Designing a minibinder against an archaeal M23 family metallopeptidase

Target, an M23 family metallopeptidase from Archaea: MLRIAHASNVEIFARDDSFITFMNSPFLSHRELKAVDIFPSSRNFEEMYSPVSGKIVYHRIHRMRKNDLEEHVTVVDCGGAFVKMLHIKPYLEEGEHVDAGETLGILYRSPYFRPWSDPHIHLEVRKKNDYLRARGGIVLEIDECEPSGRFIPLDEYVERGTYLLRRIEPIRCGKFYGAGDRGIIDGGYPHYGYGLLLGTEEPILMGERIGELVGDRIVKFRNNDIYLKGRRMRGMGLSIYLSRDAYIKYIYP

Starting minibinder: GKEEFKEKLDFFFRDYLDKEDFKKLVKIYDDLKDGNINADEVFEQIEEIVGNEDVADFILFLMKRYM

Predicted complex (target, then binder):
């Protein structure tokens, strides 16, 4: 288990074979660097471990539309700060304790957006009096790192219906692996508007500057078309994750 | 522009929005573009249609981005 982020007294952990994103999401909490999505592995998206330790103090099914779309909301008390979890049906009940790395439950796809992402757990760190709100939350702290190695996009592609996977050799930044010419870029470019930079202030991807720094390690993406095999593709986007088993998803319009 | 907004709204939400909700959201986009309502009013109107603050916030983000 690697500590991937922390906030207040909460430490968030992931396994080495998990992949992660802080900003590859439409949610406001992600755009404000207040949330992280964790995928249990590159090949199995059914069961999820707990990224945190604490006591379950809330679990309810929220119906967010008249069409009976359901979201399980789970909150863990981590000793003065609270972690809100989405997209998981927990095996545990209110009052029960979970340790980081223990099996937590079954993942399901978010019911609100067209997902081209795989099932994952969504986490936010909250204060006691606002842990059920969509707005608010605590900015996640991510350790600084120095880039090493080199990002190399490969000519190896796999079709997945609504997206195309491109294999890469990842650049490393501390405990993180990902895509980017000068450091790691994390996000949905350009479709989600904002991304995270690790180990660099230069948002360069495959020879192109893709945005401008607008906060501490936050890039605002330019609304550019994507190049695929040397051709500019209208409406296509890139989903970029933090992962050892590294690829870039090319998202069709 | 308006056509880009409509494309993105459909792309992200075709499984979530019915035709009537889509039309209402496009009308709200027009009102925002024309200066007939402000961003706070727009958020409240979107949230009333979709019933979720995160969805409403992202739709407002799309409106502003493709204005």
């Amino acid at each position: 288990m690697l500590r991937i982020a922390h906030a207040s007294n909460v430490e968030i952990f992931a396994r080495d074979d998990s992949f992660i994103t802080f900003m590859n999401s439409p949610f406001l909490s992600h755009r404000e660097l207040k949330a992280v999505d964790i995928f249990p592995s590159s090949r199995n998206f059914e069961e999820m471990y707990s990224p945190v330790s604490g006591k379950i103090v809330y679990h309810r099914i929220h119906r967010m539309r008249k069409n009976d779309l359901e979201e399980h909301v789970t909150v863990v008390d981590c000793g003065g700060a609270f972690v809100k979890m989405l997209h998981i049906k927990p095996y545990l009940e209110e009052g029960e304790h979970v340790d980081a790395g223990e099996t937590l439950g079954i993942l399901y796809r978010s019911p609100y957006f067209r997902p081209w992402s795989d099932p994952h757990i969504h986490l936010e760190v909250r204060k006691k009096n606002d842990y059920l709100r969509a707005r608010g939350g605590i900015v996640l702290e991510i350790d600084e790192c120095e880039p090493s190695g080199r990002f190399i996009p490969l000519d190896e592609y796999v079709e997945r219906g609504t997206y195309l996977l491109r294999r890469i050799e990842p650049i490393r930044c501390g405990k993180f692996y990902g895509a980017g010419d000068r450091g790691i870029i994390d996000g949905g470019y350009p479709h989600y508007g904002y991304g995270l930079l690790l180990g660099t202030e230069e948002p360069i991807l495959m020879g192109e500057r893709i945005g401008e720094l607008v906060g501490d390690r936050i890039v605002k993406f330019r609304n550019n078309d994507i190049y695929l095999k040397g051709r500019r593709m209208r409406g296509m986007g890139l989903s970029i994750y933090l992962s050892r088993d590294a690829y870039i998803k090319y998202i069709y319009p | 522009g308006k056509e880009e907004f409509k494309e993105k709204l459909d792309f992200f939400f075709r499984d979530y929005l019915d035709k009537e909700d889509f039309k209402k959201l496009v009308k709200i986009y027009d009102d925002l573009k024309d200066g007939n309502i402000n961003a706070d009013e727009v958020f409240e109107q979107i949230e009333e249609i979709v019933g979720n603050e995160d969805v409403a916030d992202f739709i407002l983000f799309l409106m502003k981005r493709y204005m």

Every structure and binding outcome described here is a computed prediction, not a measurement.

1. If the binder takes on D54E+D57E, its engagement with the target will likely be enhanced. Both helix 4 residues keep their charge and grow by one methylene. Binder D54 touches target F27, whereas E54 also reaches target Y112 and A134, despite lying near the target's acidic E124. Position 57 stays against target L28 but moves its salt bridge from target R31 to R135. The extra reach plausibly helps, though neither mutation is tested alone. This variant becomes the working design.

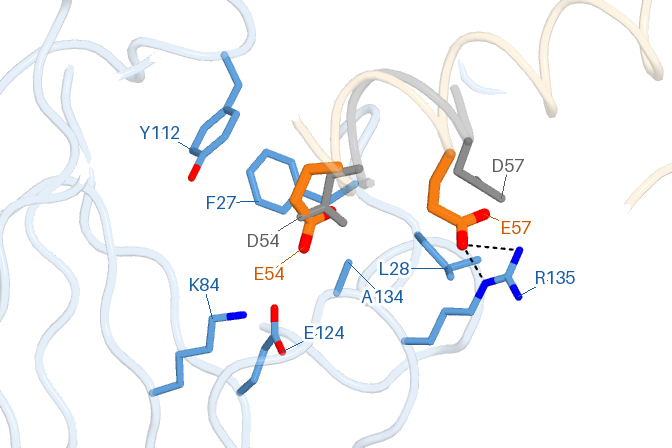
D54E+D57E, with old side chains in gray, new ones in orange and target residues, including F27, L28, Y112 and R135, in blue. Only one of the repeated predictions is pictured each time, with dashes for its possible hydrogen bonds; some don't hold up in repeat predictions, and the text doesn't count them.

2. Engineered into the working design, F13H+E54L is predicted to loosen binding greatly. Beforehand, binder F13 in helix 1 rests against target F113, and binder E54 against target F27, Y112 and A134. The variant cannot be placed reliably on the target, so there are no new contacts to show which mutation does the damage. Neither is kept.

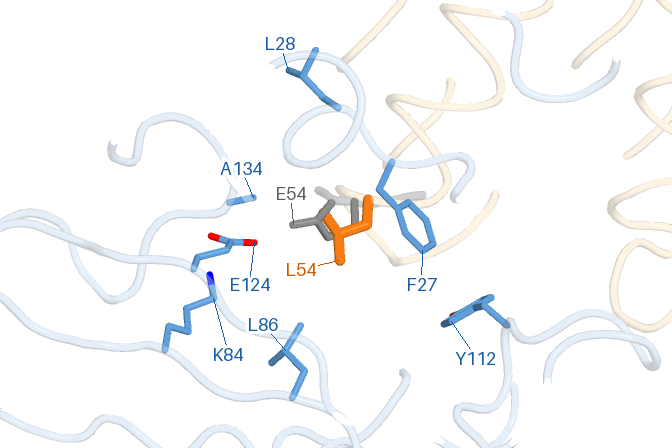
E54L among target residues including F27, Y112, E124 and A134.

3. The expected consequence of E54M+R65L is much weaker binding. Binder M54 retains target F27 and Y112 but loses A134. Further along helix 4, leucine cannot make the side-chain hydrogen bond that binder R65 donates to the backbone of target P190, and it finds no stable partner. Removing either charged side chain could be responsible, and the working design keeps both.

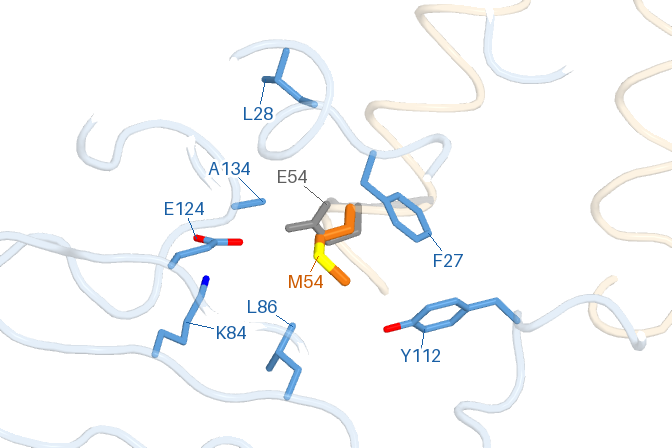
E54M with nearby target residues, including F27, L28, Y112 and A134.

4. Against the working design, the F11Y+F12L variant loses heavily on predicted affinity. Both helix 1 phenylalanines lie against target W116 and M236, with binder F11 also meeting target P253 and binder F12 meeting target Y192. No dependable bound arrangement emerges for the variant. This largely nonpolar patch may tolerate neither an added hydroxyl nor a lost ring, but one change alone could explain the result. The pair is discarded.

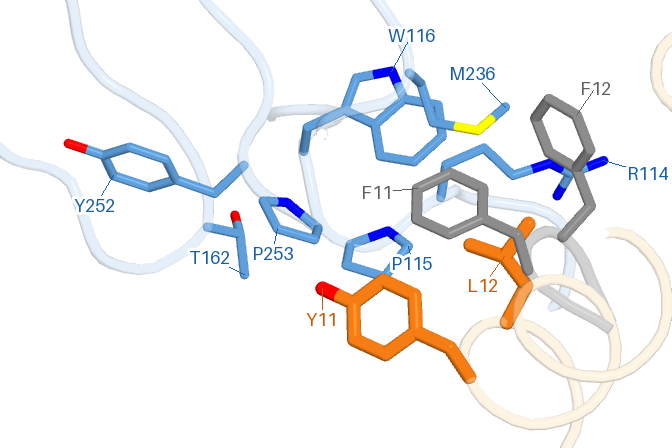
F11Y+F12L beside target residues including W116, M236, Y252 and P253.

5. The binder bearing E57W is predicted to underperform the working design. Tryptophan still touches target L28 but gives up the glutamate's packing and salt bridge with target R135. New hydrogen bonds elsewhere, from binder N52 to target Y112 and from binder E54 to the backbone of target L28, do not compensate. Charge pairing seems more valuable here than bulk, and E57 stays.

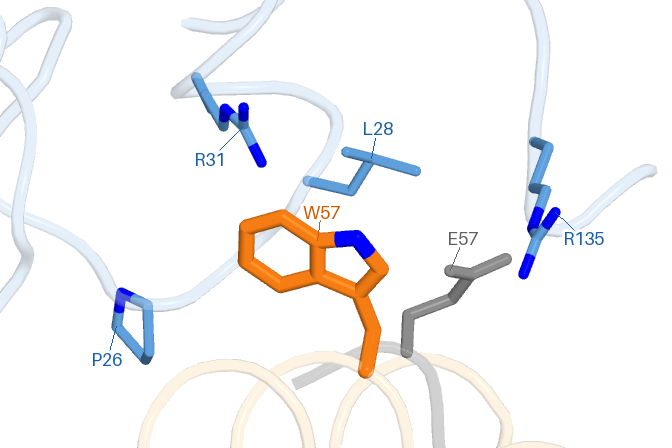
E57W with target P26, L28, R31 and R135.

6. As a result of F13Y+E53D, modelled affinity rises. Binder position 13 loses its contact with target F113. Binder D53 keeps the packing and backbone hydrogen bond with target A134, but lacks the salt bridge that E53 makes to target R133. The gains appear elsewhere, as target R114 now engages binder F12 and pairs with binder D15. Helix 1 may therefore sit more favorably, although neither mutation can be credited separately. Both enter the working design.

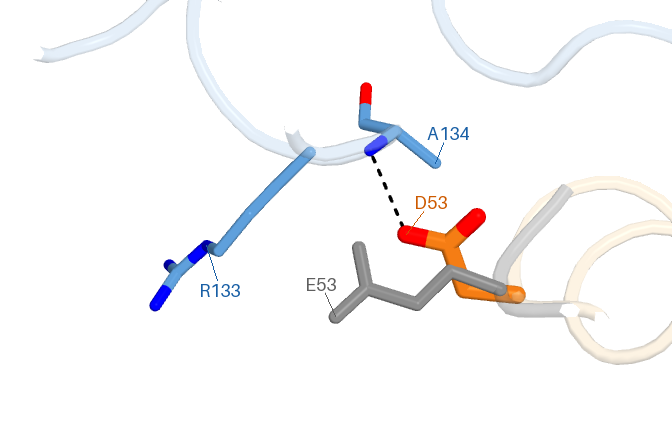
E53D next to target R133 and A134.

7. If the binder takes on D53A, its engagement will likely be impaired. The aspartate hydrogen-bonds to the backbone of target A134, whereas alanine only grazes that residue. Packing between binder F12 and target R114, and between binder E54 and target Y112, also disappears. The hydrogen bond probably helps anchor the start of helix 4, and D53 is retained.

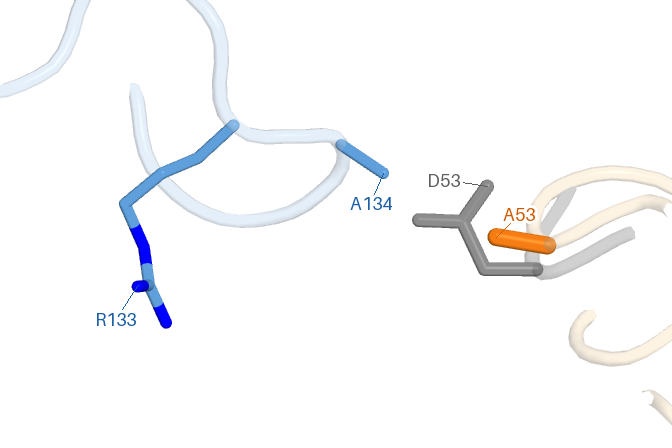
D53A alongside target R133 and A134.

8. Introduced into the working design, V55Y is predicted to leave binding about the same. Binder V55 in helix 4 touches target Y112. Tyrosine keeps that contact, reaches target M64 and hydrogen-bonds to the backbone of target P111. The contacts do not explain why these additions bring no benefit, a reminder that a busier interface need not be a better one. Valine remains.

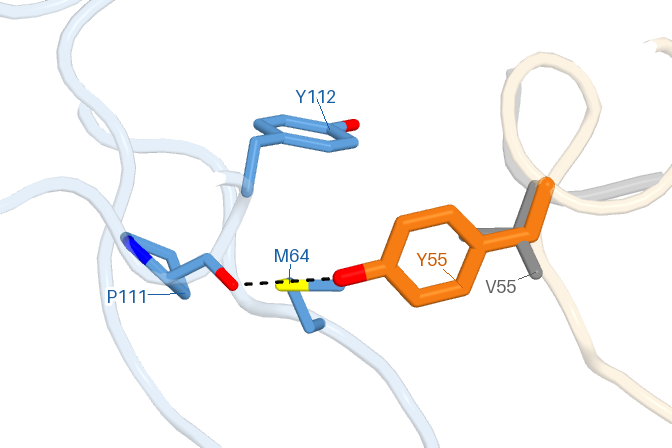
V55Y with target M64, P111 and Y112.

9. The computed consequence of F12R+M63Q is severely weakened binding. Binder F12 nestles among target R114, W116, H191 and Y192, while binder M63 in helix 4 has no lasting target contact. The variant yields no trustworthy complex. A likely cause is the exchange of a well-packed ring for a positive charge beside target R114, though M63Q could also disturb the binder's own fold. Both mutations are dropped.

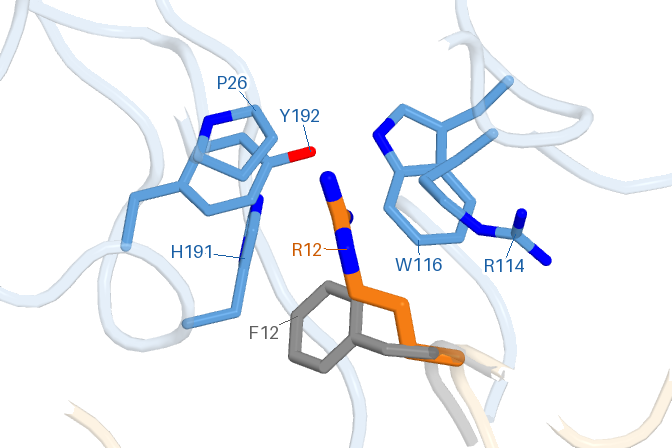
F12R, with the variant laid onto the earlier design's pose, near target R114, W116, H191 and Y192.

10. Against the working design, the L32F+D53E variant roughly ties on predicted affinity. Binder position 32 in helix 2 makes no consistent target contact with either side chain. Binder E53 regains the salt bridge to target R133 and, like D53, hydrogen-bonds to the backbone of target A134. Taken with the alanine result, this suggests that the bond both acids share matters more than the salt bridge. The working design is unchanged.

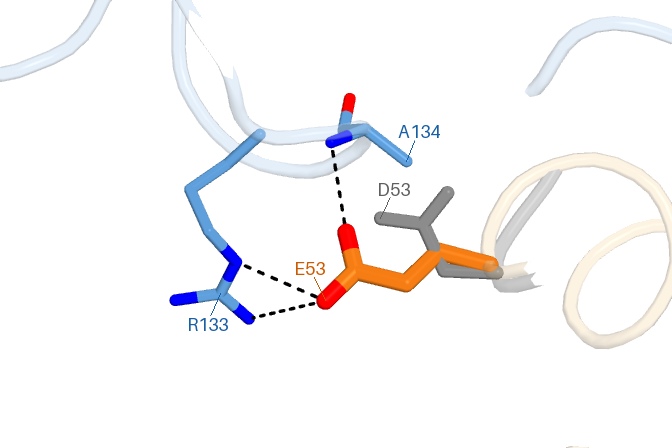
D53E beside target R133 and A134.

11. The binder bearing F58G is expected to fall far short of the working design. Binder F58, midway along helix 4, presses against target P26 and Y192. With glycine there, no convincing binding position is found. Glycine both removes the nonpolar ring and tends to destabilize helices, so either effect may contribute. F58 is kept.

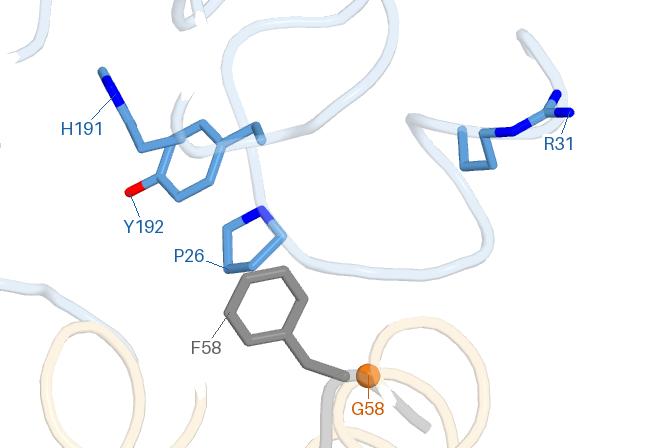
F58G with target P26, R31, H191 and Y192.

12. As a result of N52D, the binder gains predicted affinity. This loop residue, just before helix 4, touches and hydrogen-bonds to target Y112 in both forms. Aspartate adds contact with target M64, and binder E54 gains a hydrogen bond to the backbone of target L28. Aspartate often stabilizes the N-terminal end of a helix, which may help seat this segment. The mutation joins the working design.

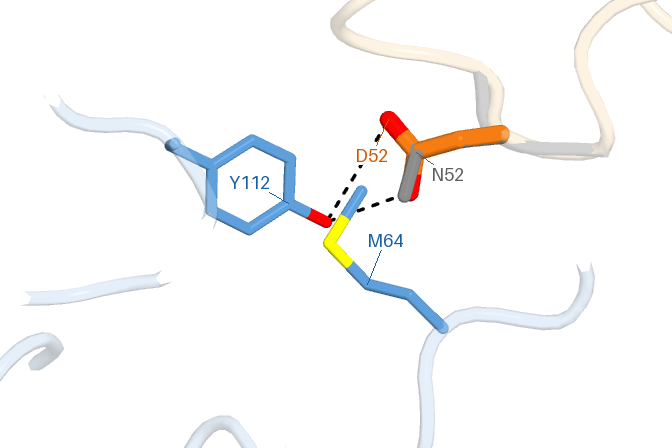
N52D next to target M64 and Y112.

13. If the binder takes on E54D+E57K, its engagement will likely be badly impaired. Binder E54 reaches target F27, Y112, A134 and the L28 backbone, while binder E57 pairs with target R135. The variant's placement is too uncertain to give new contacts. Lysine would face a like charge at target R135, and aspartate has less reach. Because the starting design docks with D54, the charge reversal is the stronger suspect, but it is not isolated. Both glutamates stay.

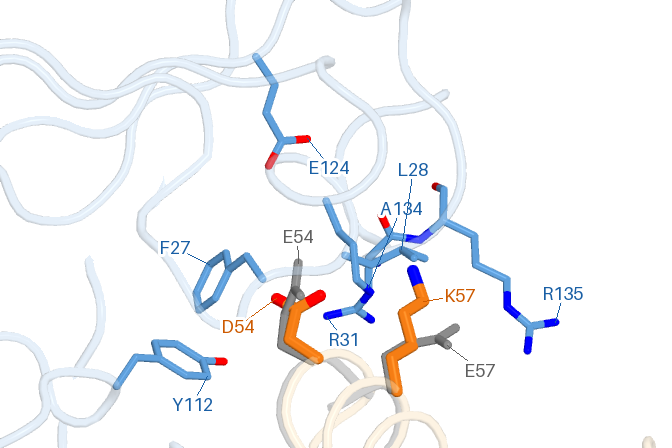
E54D+E57K, with the variant laid onto the earlier design's pose, near target F27, L28, Y112 and R135.

14. Built into the working design, V55I is predicted to preserve binding. Isoleucine leans on target Y112 just as valine does, while binder Y66 loses contact with target N223. Valine, isoleucine and tyrosine all fare similarly, so position 55 appears to accept hydrophobic side chains of quite different sizes. The mutation is not carried forward.

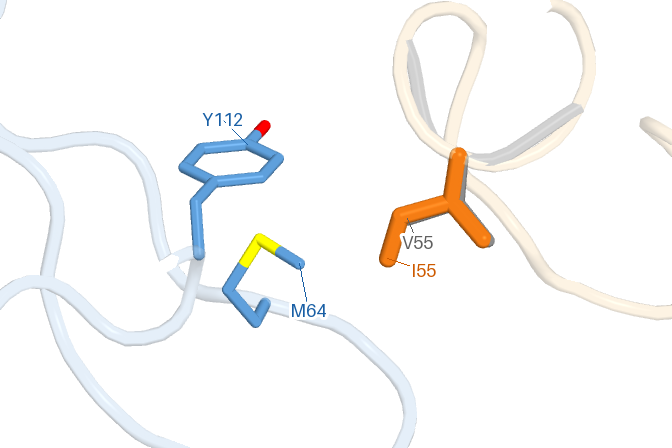
V55I with target M64 and Y112.

15. The expected consequence of F12Y+Y66T is weaker binding. Binder Y12 holds on to target R114 and W116 but loses the phenylalanine's contacts with target H191 and Y192. Near the end of helix 4, binder T66 no longer meets target N223 as Y66 does, and binder E54 loses its hydrogen bond to target L28. The added hydroxyl may fit poorly at position 12, though the two mutations' effects cannot be separated. Neither is adopted.

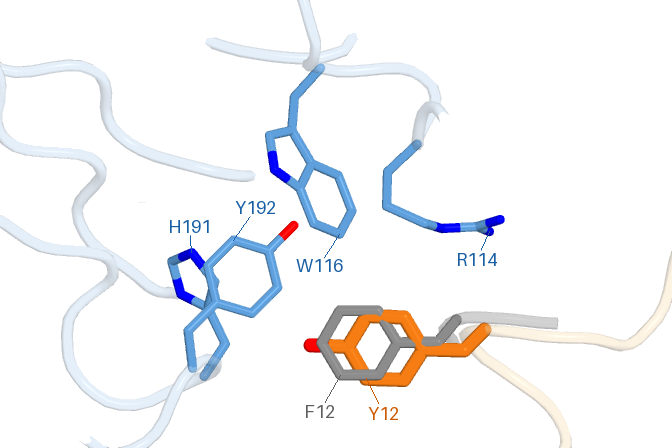
F12Y among target R114, W116, H191 and Y192.

16. Against the working design, the E7D+R65K variant comes out about even on computed affinity. Shortening binder E7 in helix 1 removes its salt bridge to target R234. Binder K65 preserves the arginine's hydrogen bond to the backbone of target P190 and adds one to target N223, which binder Y66 stops touching. Lysine seems an adequate donor, and the lost salt bridge is either minor or offset. The working design stands.

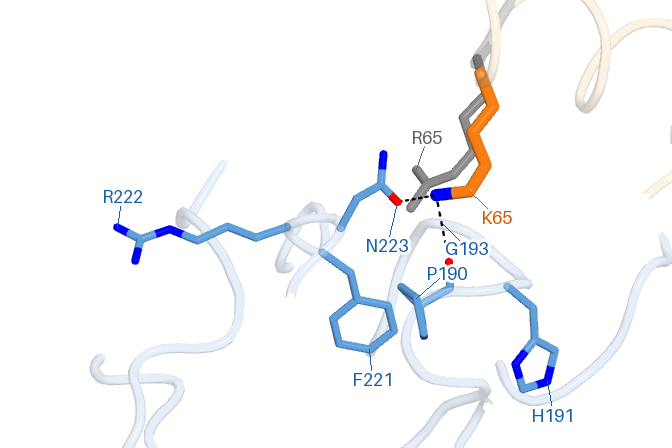
R65K with target residues including P190, H191 and N223.

The best design is the one reached in trial 12. It carries F13Y+N52D+E53D+D54E+D57E, has a confidently modelled interface, and is predicted to bind far better than the starting minibinder.

Final sequence: GKEEFKEKLDFFYRDYLDKEDFKKLVKIYDDLKDGNINADEVFEQIEEIVGDDEVAEFILFLMKRYM

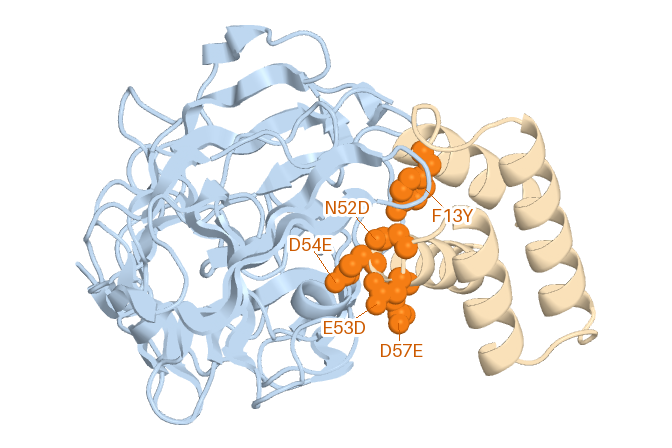
The whole final complex, with the target in pale blue, the binder in pale orange and side chains that differ from the start as orange spheres.

The predictions favor a binder that combines a group of aromatic side chains with an acidic stretch at the start of helix 4. Phenylalanines at binder positions 11, 12 and 58 cover the target surface formed by P26, W116, H191, Y192 and P253. Binder F61 extends this packing toward target Y194, although no trial tests it.

In the acidic stretch, the favored binder residues are aspartate at 52 against target M64 and Y112, either acid at 53 for the backbone of target A134, and glutamates at 54 and 57 to reach target F27, Y112 and R135. Binder position 65 appears to suit a long hydrogen-bond donor, arginine or lysine, for the backbone of target P190. Position 55 is permissive, and tyrosine at 13 is carried along without a separately demonstrated role.

The predictions argue against removing the ring at binder position 58, the hydrogen bond at 53 or the negative charge at 57. Replacing binder F11 or F12, or putting nonpolar side chains at 54 or 65, also looks unfavorable, though that evidence comes only from paired mutations.